# Fitting a minibinder to a helix-turn-helix protein

The binder covers a mostly helical surface of its target, an HTH cro/C1-type domain-containing protein. One helix presents a tyrosine among alanines and leucines, while the flanking loops supply serine, lysine and histidine. All structures and binding effects described here are computed predictions, and none is measured.

Target sequence: MRNRLRELRTERGWTQEELGNKLGVSRYAVLALETDKHDPSLDLAYRLSSVFRLPLEQIFDNPYWQE

Starting minibinder, 86 residues: SEEEREARRRELRREFRSLEAFRAAKEKVVAELAKGSKDDYAILTSPLNMGEKEIEAGVEPEGEDDEESPQGMALGILADYALKNQ

Co-folded model of the target and the binder:
């Protein structure tokens, strides 16, 4: 799933490890999500929304979204 | 030191390009992932499995520092877990 995780993380000055600590996952899970290697569970997606204080649609592209 | 850690990480990444070494290291890492976060297990076993398939097929990594291909990411995961256990 296309996403803005790397941009949002770097804007806040966080390392992948720091973001992982905030989410309860390793930095490798953060890397995998940032590089679109795996989709997060719904639970993890909402954790990301909480950590970034952004709606999910501002973090992840919805491929089914119609303008 | 951070420099020594990075040099050791590069050595481990080169070492794990061998299918035999990769499989041995992957077995250990998967066992550790099973004890930890379900998110880590679900997210990380995919690139580990895909990286193994690439090595079996003789696919070369894009470069020494490639961490975005399945093989590159897998090598990084294996190397960093090996360093944690030192």
């Amino acid at each position: 799933m296309r996403n803005r995780l790397r941009e949002l993380r770097t804007e806040r000055g966080w390392t992948q490890e720091e973001l992982g600590n905030k989410l309860g996952v390793s930095r490798y899970a953060v890397l995998a999500l940032e590089t679109d290697k795996h989709d997060p569970s719904l639970d993890l997606a909402y954790r990301l929304s909480s950590v970034f204080r952004l709606p999910l649609e501002q973090i992840f592209d919805n491929p089914y979204w119609q303008e | 030191s951070e420099e020594e850690r990075e040099a050791r990480r590069r050595e481990l990444r080169r070492e794990f390009r061998s299918l035999e070494a990769f499989r041995a290291a992957k077995e250990k890492v998967v066992a550790e992932l099973a004890k930890g976060s379900k998110d880590d297990y679900a997210i990380l076993t995919s690139p580990l499995n895909m990286g193994e398939k690439e090595i079996e097929a003789g696919v070369e990594p894009e470069g020494e520092d490639d961490e975005e291909s399945p093989q590159g990411m897998a090598l990084g995961i294996l190397a960093d877990y090996a360093l944690k256990n030192q």

Every swap is made in the binder. Each mutant is built on and compared with the reference, the best design so far, which at first is the starting sequence.

## p.Ile43Ala and p.Ile77Val

What happens if two isoleucines shrink, when Ile43 in helix 3 rests on target Ala29, Leu33 and His38, and Ile77 in helix 4 only grazes target Tyr28?

The pair is predicted to be neutral, so the reference stands. Ala43 loses target Leu33, Val77 settles against target Tyr28 as binder Tyr81 leaves it, and binder Pro70 gains target Lys37. Gains and losses may cancel.

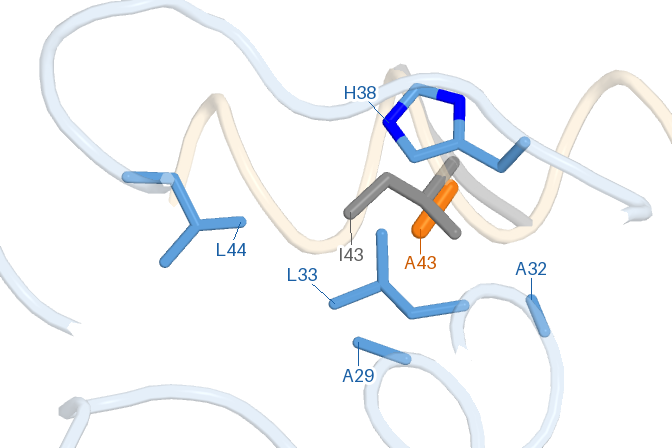
The p.Ile43Ala swap, old side chain gray and new orange, with target Ala29, Leu33 and His38 in blue. Dashes in these pictures mark polar contacts in a single prediction; the text follows the consensus of the predictions, so the two can differ.

## p.Gly76Ala

Gly76, in helix 4, has no lasting contact with the target. Does adding a methyl group matter?

Predicted affinity rises, and this mutant becomes the reference. Ala76 meets target Tyr28. Binder Leu44 gains target Ala29 and binder Ser46 engages target Lys37 and His38, although binder Ile43 and Tyr81 let go of target His38 and Tyr28, respectively. Alanine probably fills a small gap beside the ring and steadies the helix.

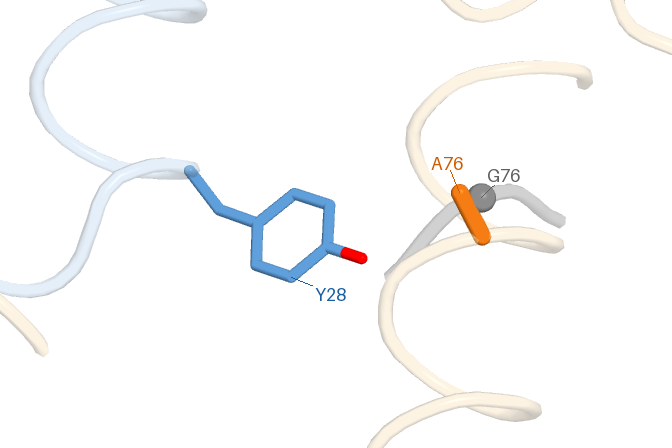
The p.Gly76Ala swap beside target Tyr28.

## p.Glu68Asp

Loop residue Glu68 forms a salt bridge with target Arg6 and a backbone hydrogen bond to target Lys37. Can a shorter acid do the job?

The mutant is expected to be a weaker binder. Asp68 keeps the same interactions, so the contacts do not explain the decline.

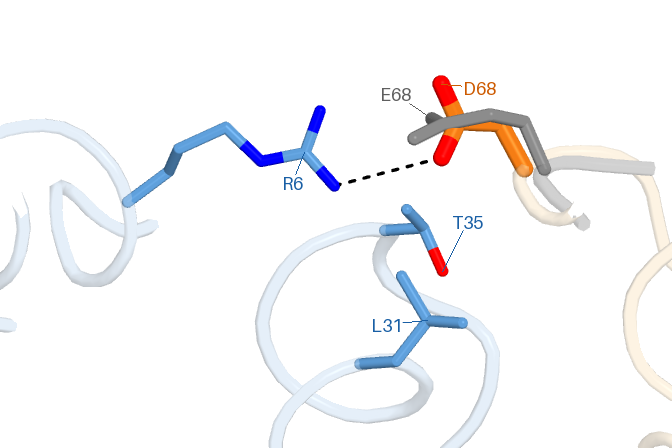
The p.Glu68Asp swap with target Arg6, Leu31 and Thr35.

## p.Glu68Lys

What if that same glutamate, paired with target Arg6, takes the opposite charge?

Predicted affinity falls. The backbone hydrogen bond survives, but the salt bridge goes. Binder Leu44 also loses target Ala29, and binder Ser46 and Pro70 lose target Lys37. Repulsion from the arginine may contribute, though the aspartate result suggests that charge alone is not enough.

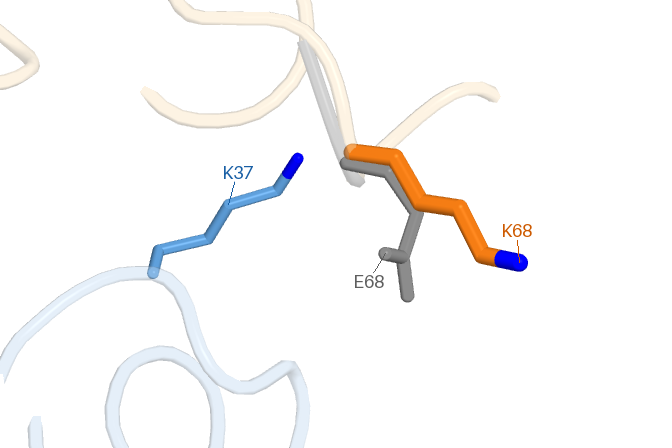
The p.Glu68Lys swap near target Lys37, with the old binder laid onto the new pose.

## p.Ile43Phe

Ile43 now lies against target Ala29 and Leu33. How does an aromatic ring fare on this hydrophobic patch?

It is predicted to be strongly deleterious. No reliable binding arrangement emerges, so new contacts cannot be assigned. A rigid phenyl ring may be too bulky for the space.

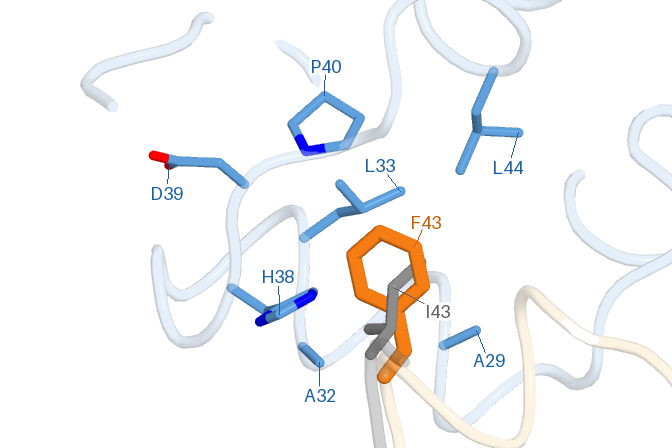
The p.Ile43Phe swap among target Ala29, Ala32, Leu33 and His38.

## p.Glu15Gln and p.Glu27Lys

Neither Glu15 in helix 1 nor Glu27 in helix 2 steadily touches the target. What comes of neutralizing one and reversing the other?

Predicted affinity is essentially unchanged, and the reference stays. The new residues also remain clear of the interface, which probably explains the indifference.

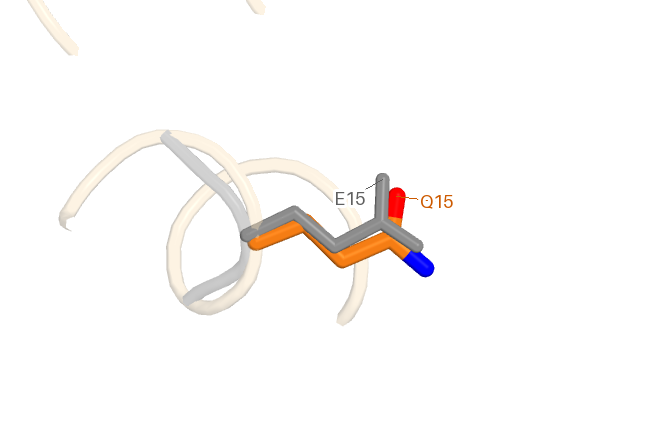
The p.Glu15Gln swap, with no target residue near enough to draw.

## p.Asp40Tyr and p.Ile77Phe

Asp40, in helix 3, touches target Val25 and hydrogen-bonds to the backbone and side chain of target Ser26, while Ile77 leans on target Tyr28. Is there room for aromatics at both positions?

The mutant is predicted to bind far more weakly, and its placement on the target is uncertain. Lost hydrogen bonds or crowding could be responsible, but this pair cannot tell us which swap matters.

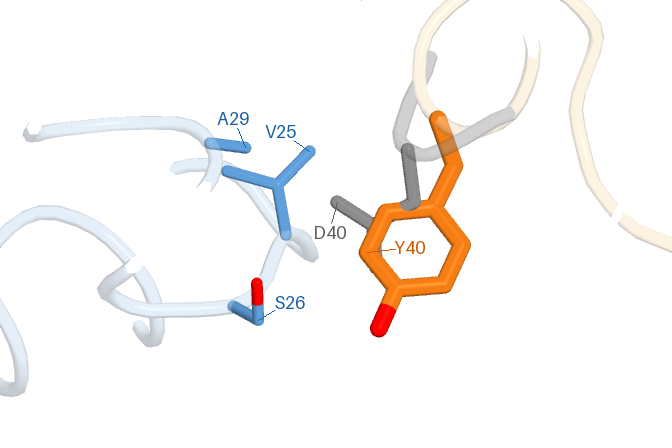
The p.Asp40Tyr swap with target Val25, Ser26 and Ala29.

## p.Asp40Lys

Can lysine, also polar but positive, stand in for Asp40 at target Val25 and Ser26?

Predicted affinity falls steeply, and the complex cannot be modelled with confidence. Target Ser26 sits just ahead of a helix, where exposed hydrogen-bond donors often welcome a carboxylate. Lysine, long and itself a donor, is probably a poor partner.

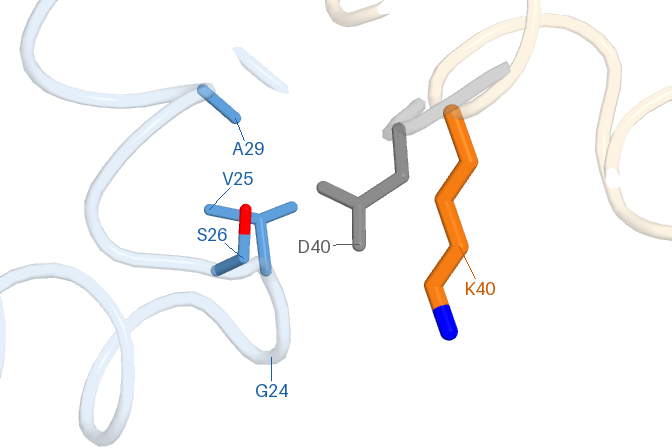
The p.Asp40Lys swap near target Gly24, Val25 and Ser26.

## p.Leu44Ile and p.Ala76Gly

Binder Leu44, in helix 3, covers target Tyr28 and Ala29, and Ala76 touches the same tyrosine. What follows from moving the leucine's branch and restoring the glycine?

The result is expected to be a much weaker binder, with no dependable docked structure. Both swaps alter the surroundings of target Tyr28, so they may jointly unsettle its packing.

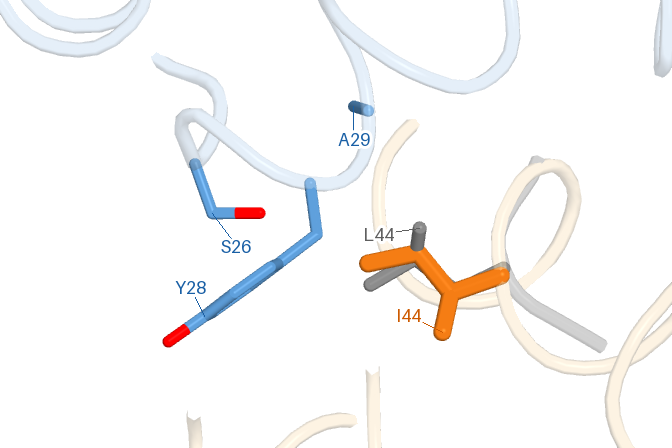
The p.Leu44Ile swap with target Ser26, Tyr28 and Ala29.

## p.Leu44Ile

With Ala76 left in place, can isoleucine take over from binder Leu44 against target Tyr28 and Ala29?

This mutant is inferior by the score, though less severely than the pair. Ile44 keeps the leucine's partners, but binder Ala76 loses target Tyr28. Branching nearer the backbone may shift how the binder sits around the ring.

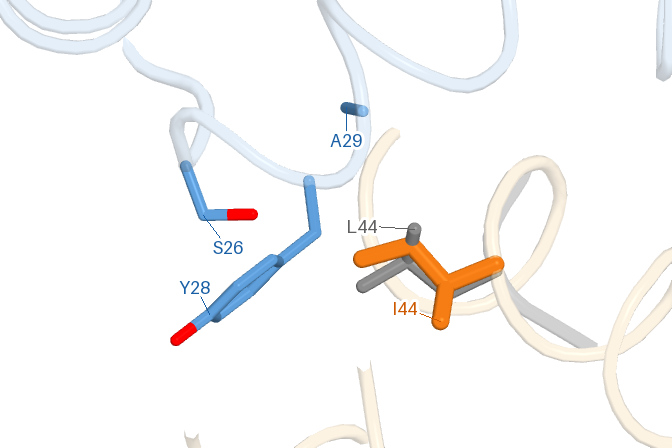
The p.Leu44Ile swap beside target Ser26, Tyr28 and Ala29.

## p.Arg13Tyr and p.Ile77Val

Arg13, in helix 1, has no regular target partner, whereas Ile77 contacts target Tyr28. What do tyrosine and valine do in their places?

Together they are predicted to be deleterious. Tyr13 stays off the interface and Val77 still meets the ring, yet binder Ser46 loses target Lys37 and His38. The effect may be indirect and cannot be pinned on either swap.

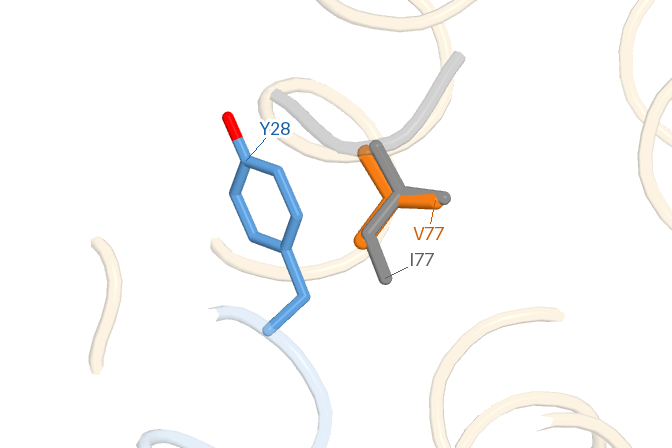
The p.Ile77Val swap next to target Tyr28.

## p.Met73Ile

Met73 reaches from helix 4 across target Leu31, Ala32 and Lys37. Would a branched hydrophobic side chain serve?

The mutant is predicted to bind more weakly. Ile73 trades target Ala32 for Thr35. Binder Ile43 and Glu67 gain contacts, but binder Asp39 loses target Ser41 and Leu44, and binder Ala76 loses target Tyr28. Flexible methionine probably lets the whole interface seat better.

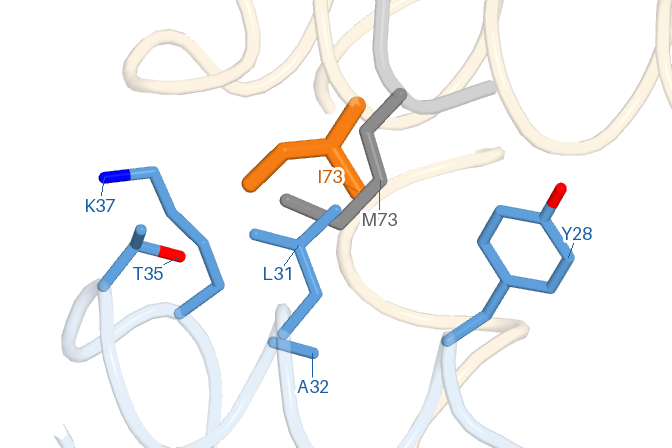
The p.Met73Ile swap among target Leu31, Ala32, Thr35 and Lys37.

## p.Glu27Lys and p.Ile43Leu

Glu27 lies off the interface, and Ile43 sits on target Ala29 and Leu33. What if the first reverses its charge while the second changes shape?

The pair is predicted to be beneficial, and both swaps enter the reference. Leu43 keeps those partners and adds target His38, although binder Ala42 loses its backbone hydrogen bond to that histidine. Lys27 makes no lasting contact. Leucine may suit the patch better, but it is not tested alone, so the gain belongs to the pair.

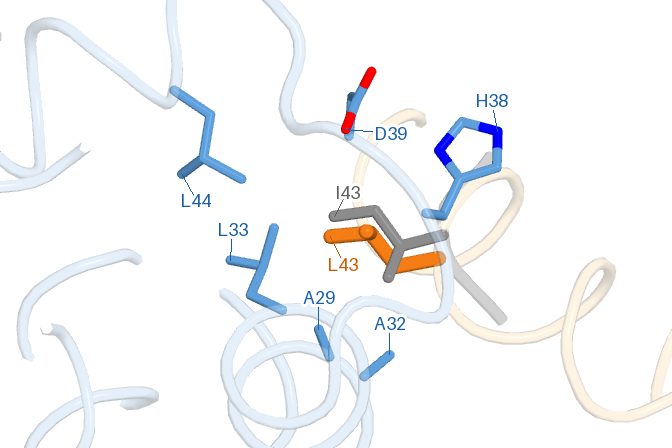
The p.Ile43Leu swap with target Ala29, Leu33 and His38.

## p.Ala42Ser and p.Asp80Trp

Ala42, in helix 3, brushes target His38, while Asp80, in helix 4, touches and hydrogen-bonds to target Tyr28. How do a hydroxyl and an indole ring compare?

Predicted affinity falls sharply. Ser42 remains marginal, and Trp80 meets the tyrosine without the hydrogen bond. Binder Ser46 loses target Lys37 and His38, and binder Met50 also loses that lysine. The missing bond or the added bulk may matter, though the serine could share the blame.

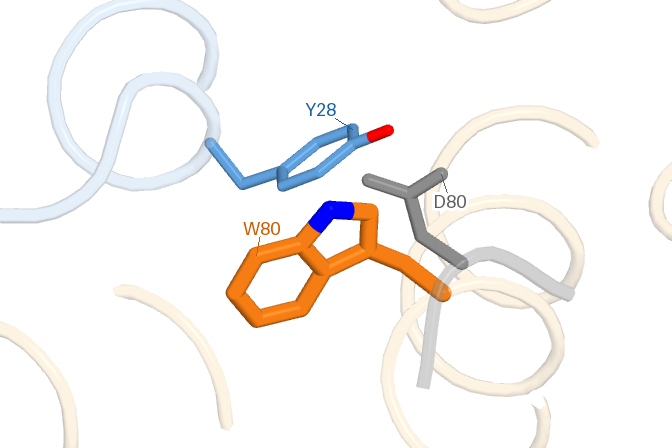
The p.Asp80Trp swap beside target Tyr28.

## p.Asp40Tyr and p.Leu43His

Asp40 holds target Val25 and Ser26, and Leu43 spans target Ala29, Leu33 and His38. Can two polar rings replace them?

This mutant is far inferior by the score and yields no trustworthy pose. Removing the carboxylate and putting a polar ring on a hydrophobic patch are both plausible causes, inseparable here.

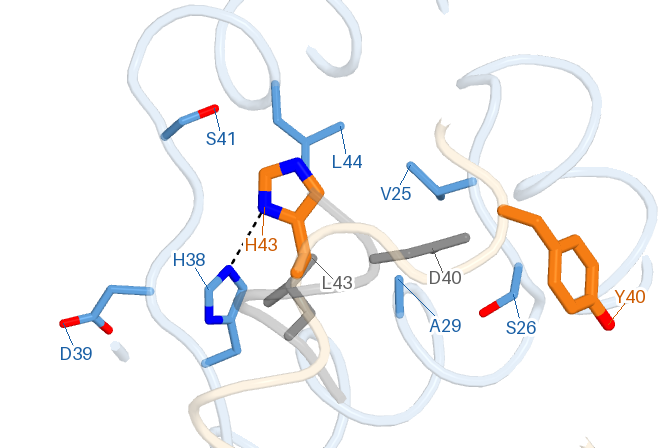
The p.Leu43His and p.Asp40Tyr swaps with target Val25, Ser26, Ala29 and His38.

## p.Ser46Gln

Ser46, in helix 3, hydrogen-bonds to the backbone of target Lys37 and touches target His38. What does a longer polar side chain bring?

The swap is predicted to be deleterious. Gln46 keeps the histidine contact but drops the hydrogen bond. Binder Leu43, Met50 and Glu68 also lose contacts with this target loop, while binder Glu67 and Met73 gain some on the adjoining helix. Glutamine may be too long for such a close approach.

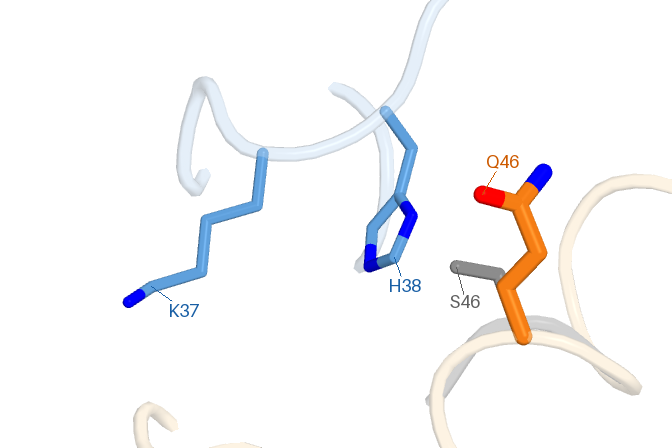
The p.Ser46Gln swap at target Lys37 and His38.

## p.Pro47Ala and p.Ser69Thr

Pro47 in helix 3 and Ser69 in the loop only skim target Lys37. Do swaps at such peripheral positions register?

The mutant is predicted to bind more tightly and becomes the reference. Ala47 grazes target His38, and Thr69 has no steady partner. Binder Ser46 exchanges its earlier contacts for a hydrogen bond to target His38, which binder Met50 now touches and binder Leu43 leaves. Binder Glu67 gains target Leu31. Removing proline may relax helix 3, but either swap could be responsible.

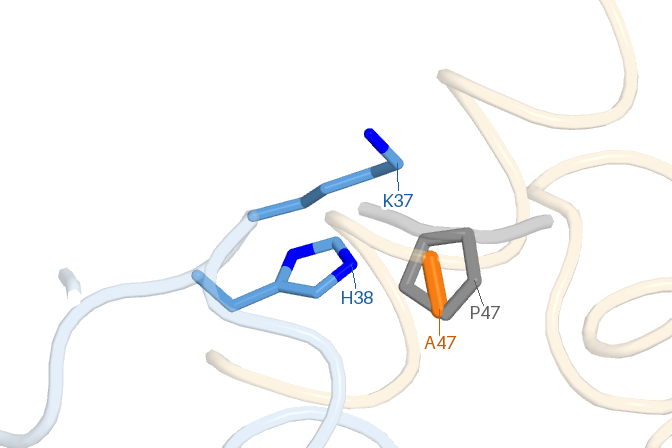
The p.Pro47Ala swap near target Lys37 and His38.

## p.Asp40Tyr

Asp40 still touches target Val25 and hydrogen-bonds to target Ser26. What does tyrosine do here with no accompanying swap?

It is predicted to be highly deleterious, leaving the binding mode unresolved. This swap alone is therefore enough for a large loss, probably because the ring cannot reproduce the compact carboxylate's hydrogen bonding.

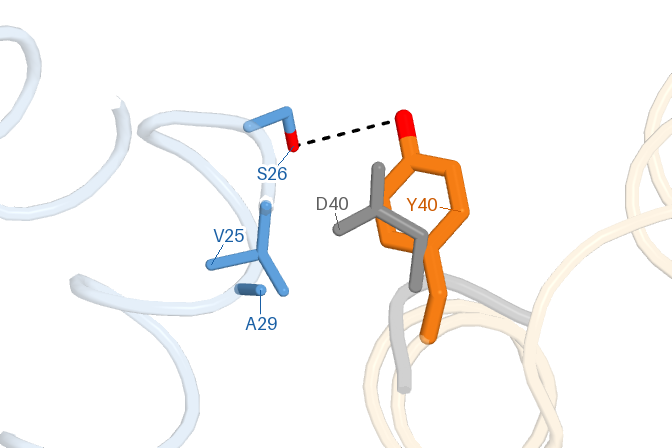
The p.Asp40Tyr swap beside target Val25, Ser26 and Ala29.

## p.Asp40Ser and p.Ile77Val

And what of smaller side chains, for Asp40 at target Val25 and Ser26 and for Ile77 at target Tyr28?

The mutant is expected to be a far weaker binder. Ser40 retains only the hydrogen bond to the backbone of target Ser26, binder Asp39 loses target Val25, and Val77 stays on the tyrosine. A looser hold on target Ser26 would fit the other Asp40 mutants, although valine may contribute.

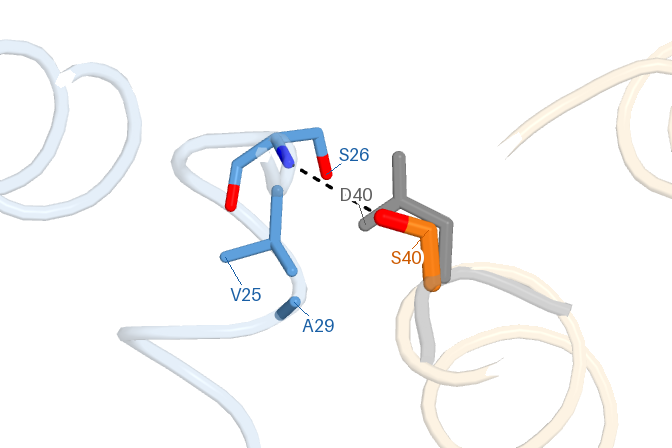
The p.Asp40Ser swap with target Val25, Ser26 and Ala29.

## What the target wants from a binder

The best design carries p.Gly76Ala, p.Glu27Lys, p.Ile43Leu, p.Pro47Ala and p.Ser69Thr. It is far superior to the start by the score, and its interface is predicted with confidence.

Final sequence: SEEEREARRRELRREFRSLEAFRAAKKKVVAELAKGSKDDYALLTSALNMGEKEIEAGVEPEGEDDEETPQGMALAILADYALKNQ

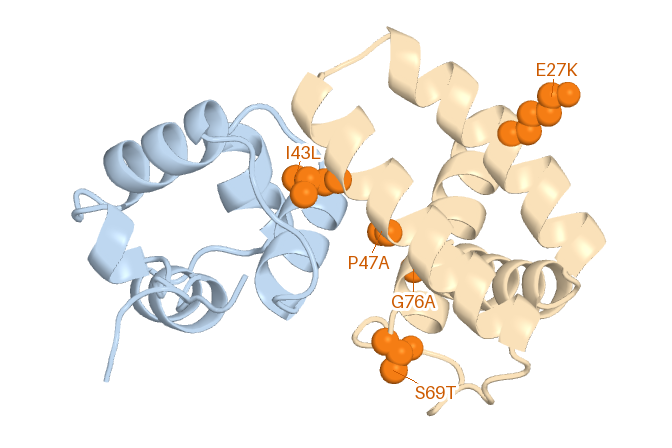
The final complex, target pale blue and binder pale orange, with side chains that differ from the start as orange spheres.

On binder helix 3, the predictions favor aspartate at position 40, hydrogen-bonded to target Ser26; every mutant that replaces it fares much worse. They favor leucines at 43 and 44 over target Tyr28, Ala29 and Leu33, and a small serine at 46 beside target His38. Binder Asp39, never swapped, adds a modelled salt bridge to target Arg47, although it also lies near the like charge of target Asp43.

On helix 4, they favor surrounding target Tyr28 with a small alanine at 76, an aliphatic residue at 77 and a hydrogen-bonding aspartate at 80, with flexible Met73 across target Leu31 and Ala32. In the binder's loop, Glu67 and Glu68 pair with target Arg27 and Arg6, respectively.

The predictions argue against tyrosine or lysine at binder position 40, phenylalanine at 43, isoleucine at 44 or 73, glutamine at 46, glycine at 76, and a shortened or positive side chain at 68. Overall, they favor closely fitted aliphatic packing bordered by well-placed acids over added aromatic bulk.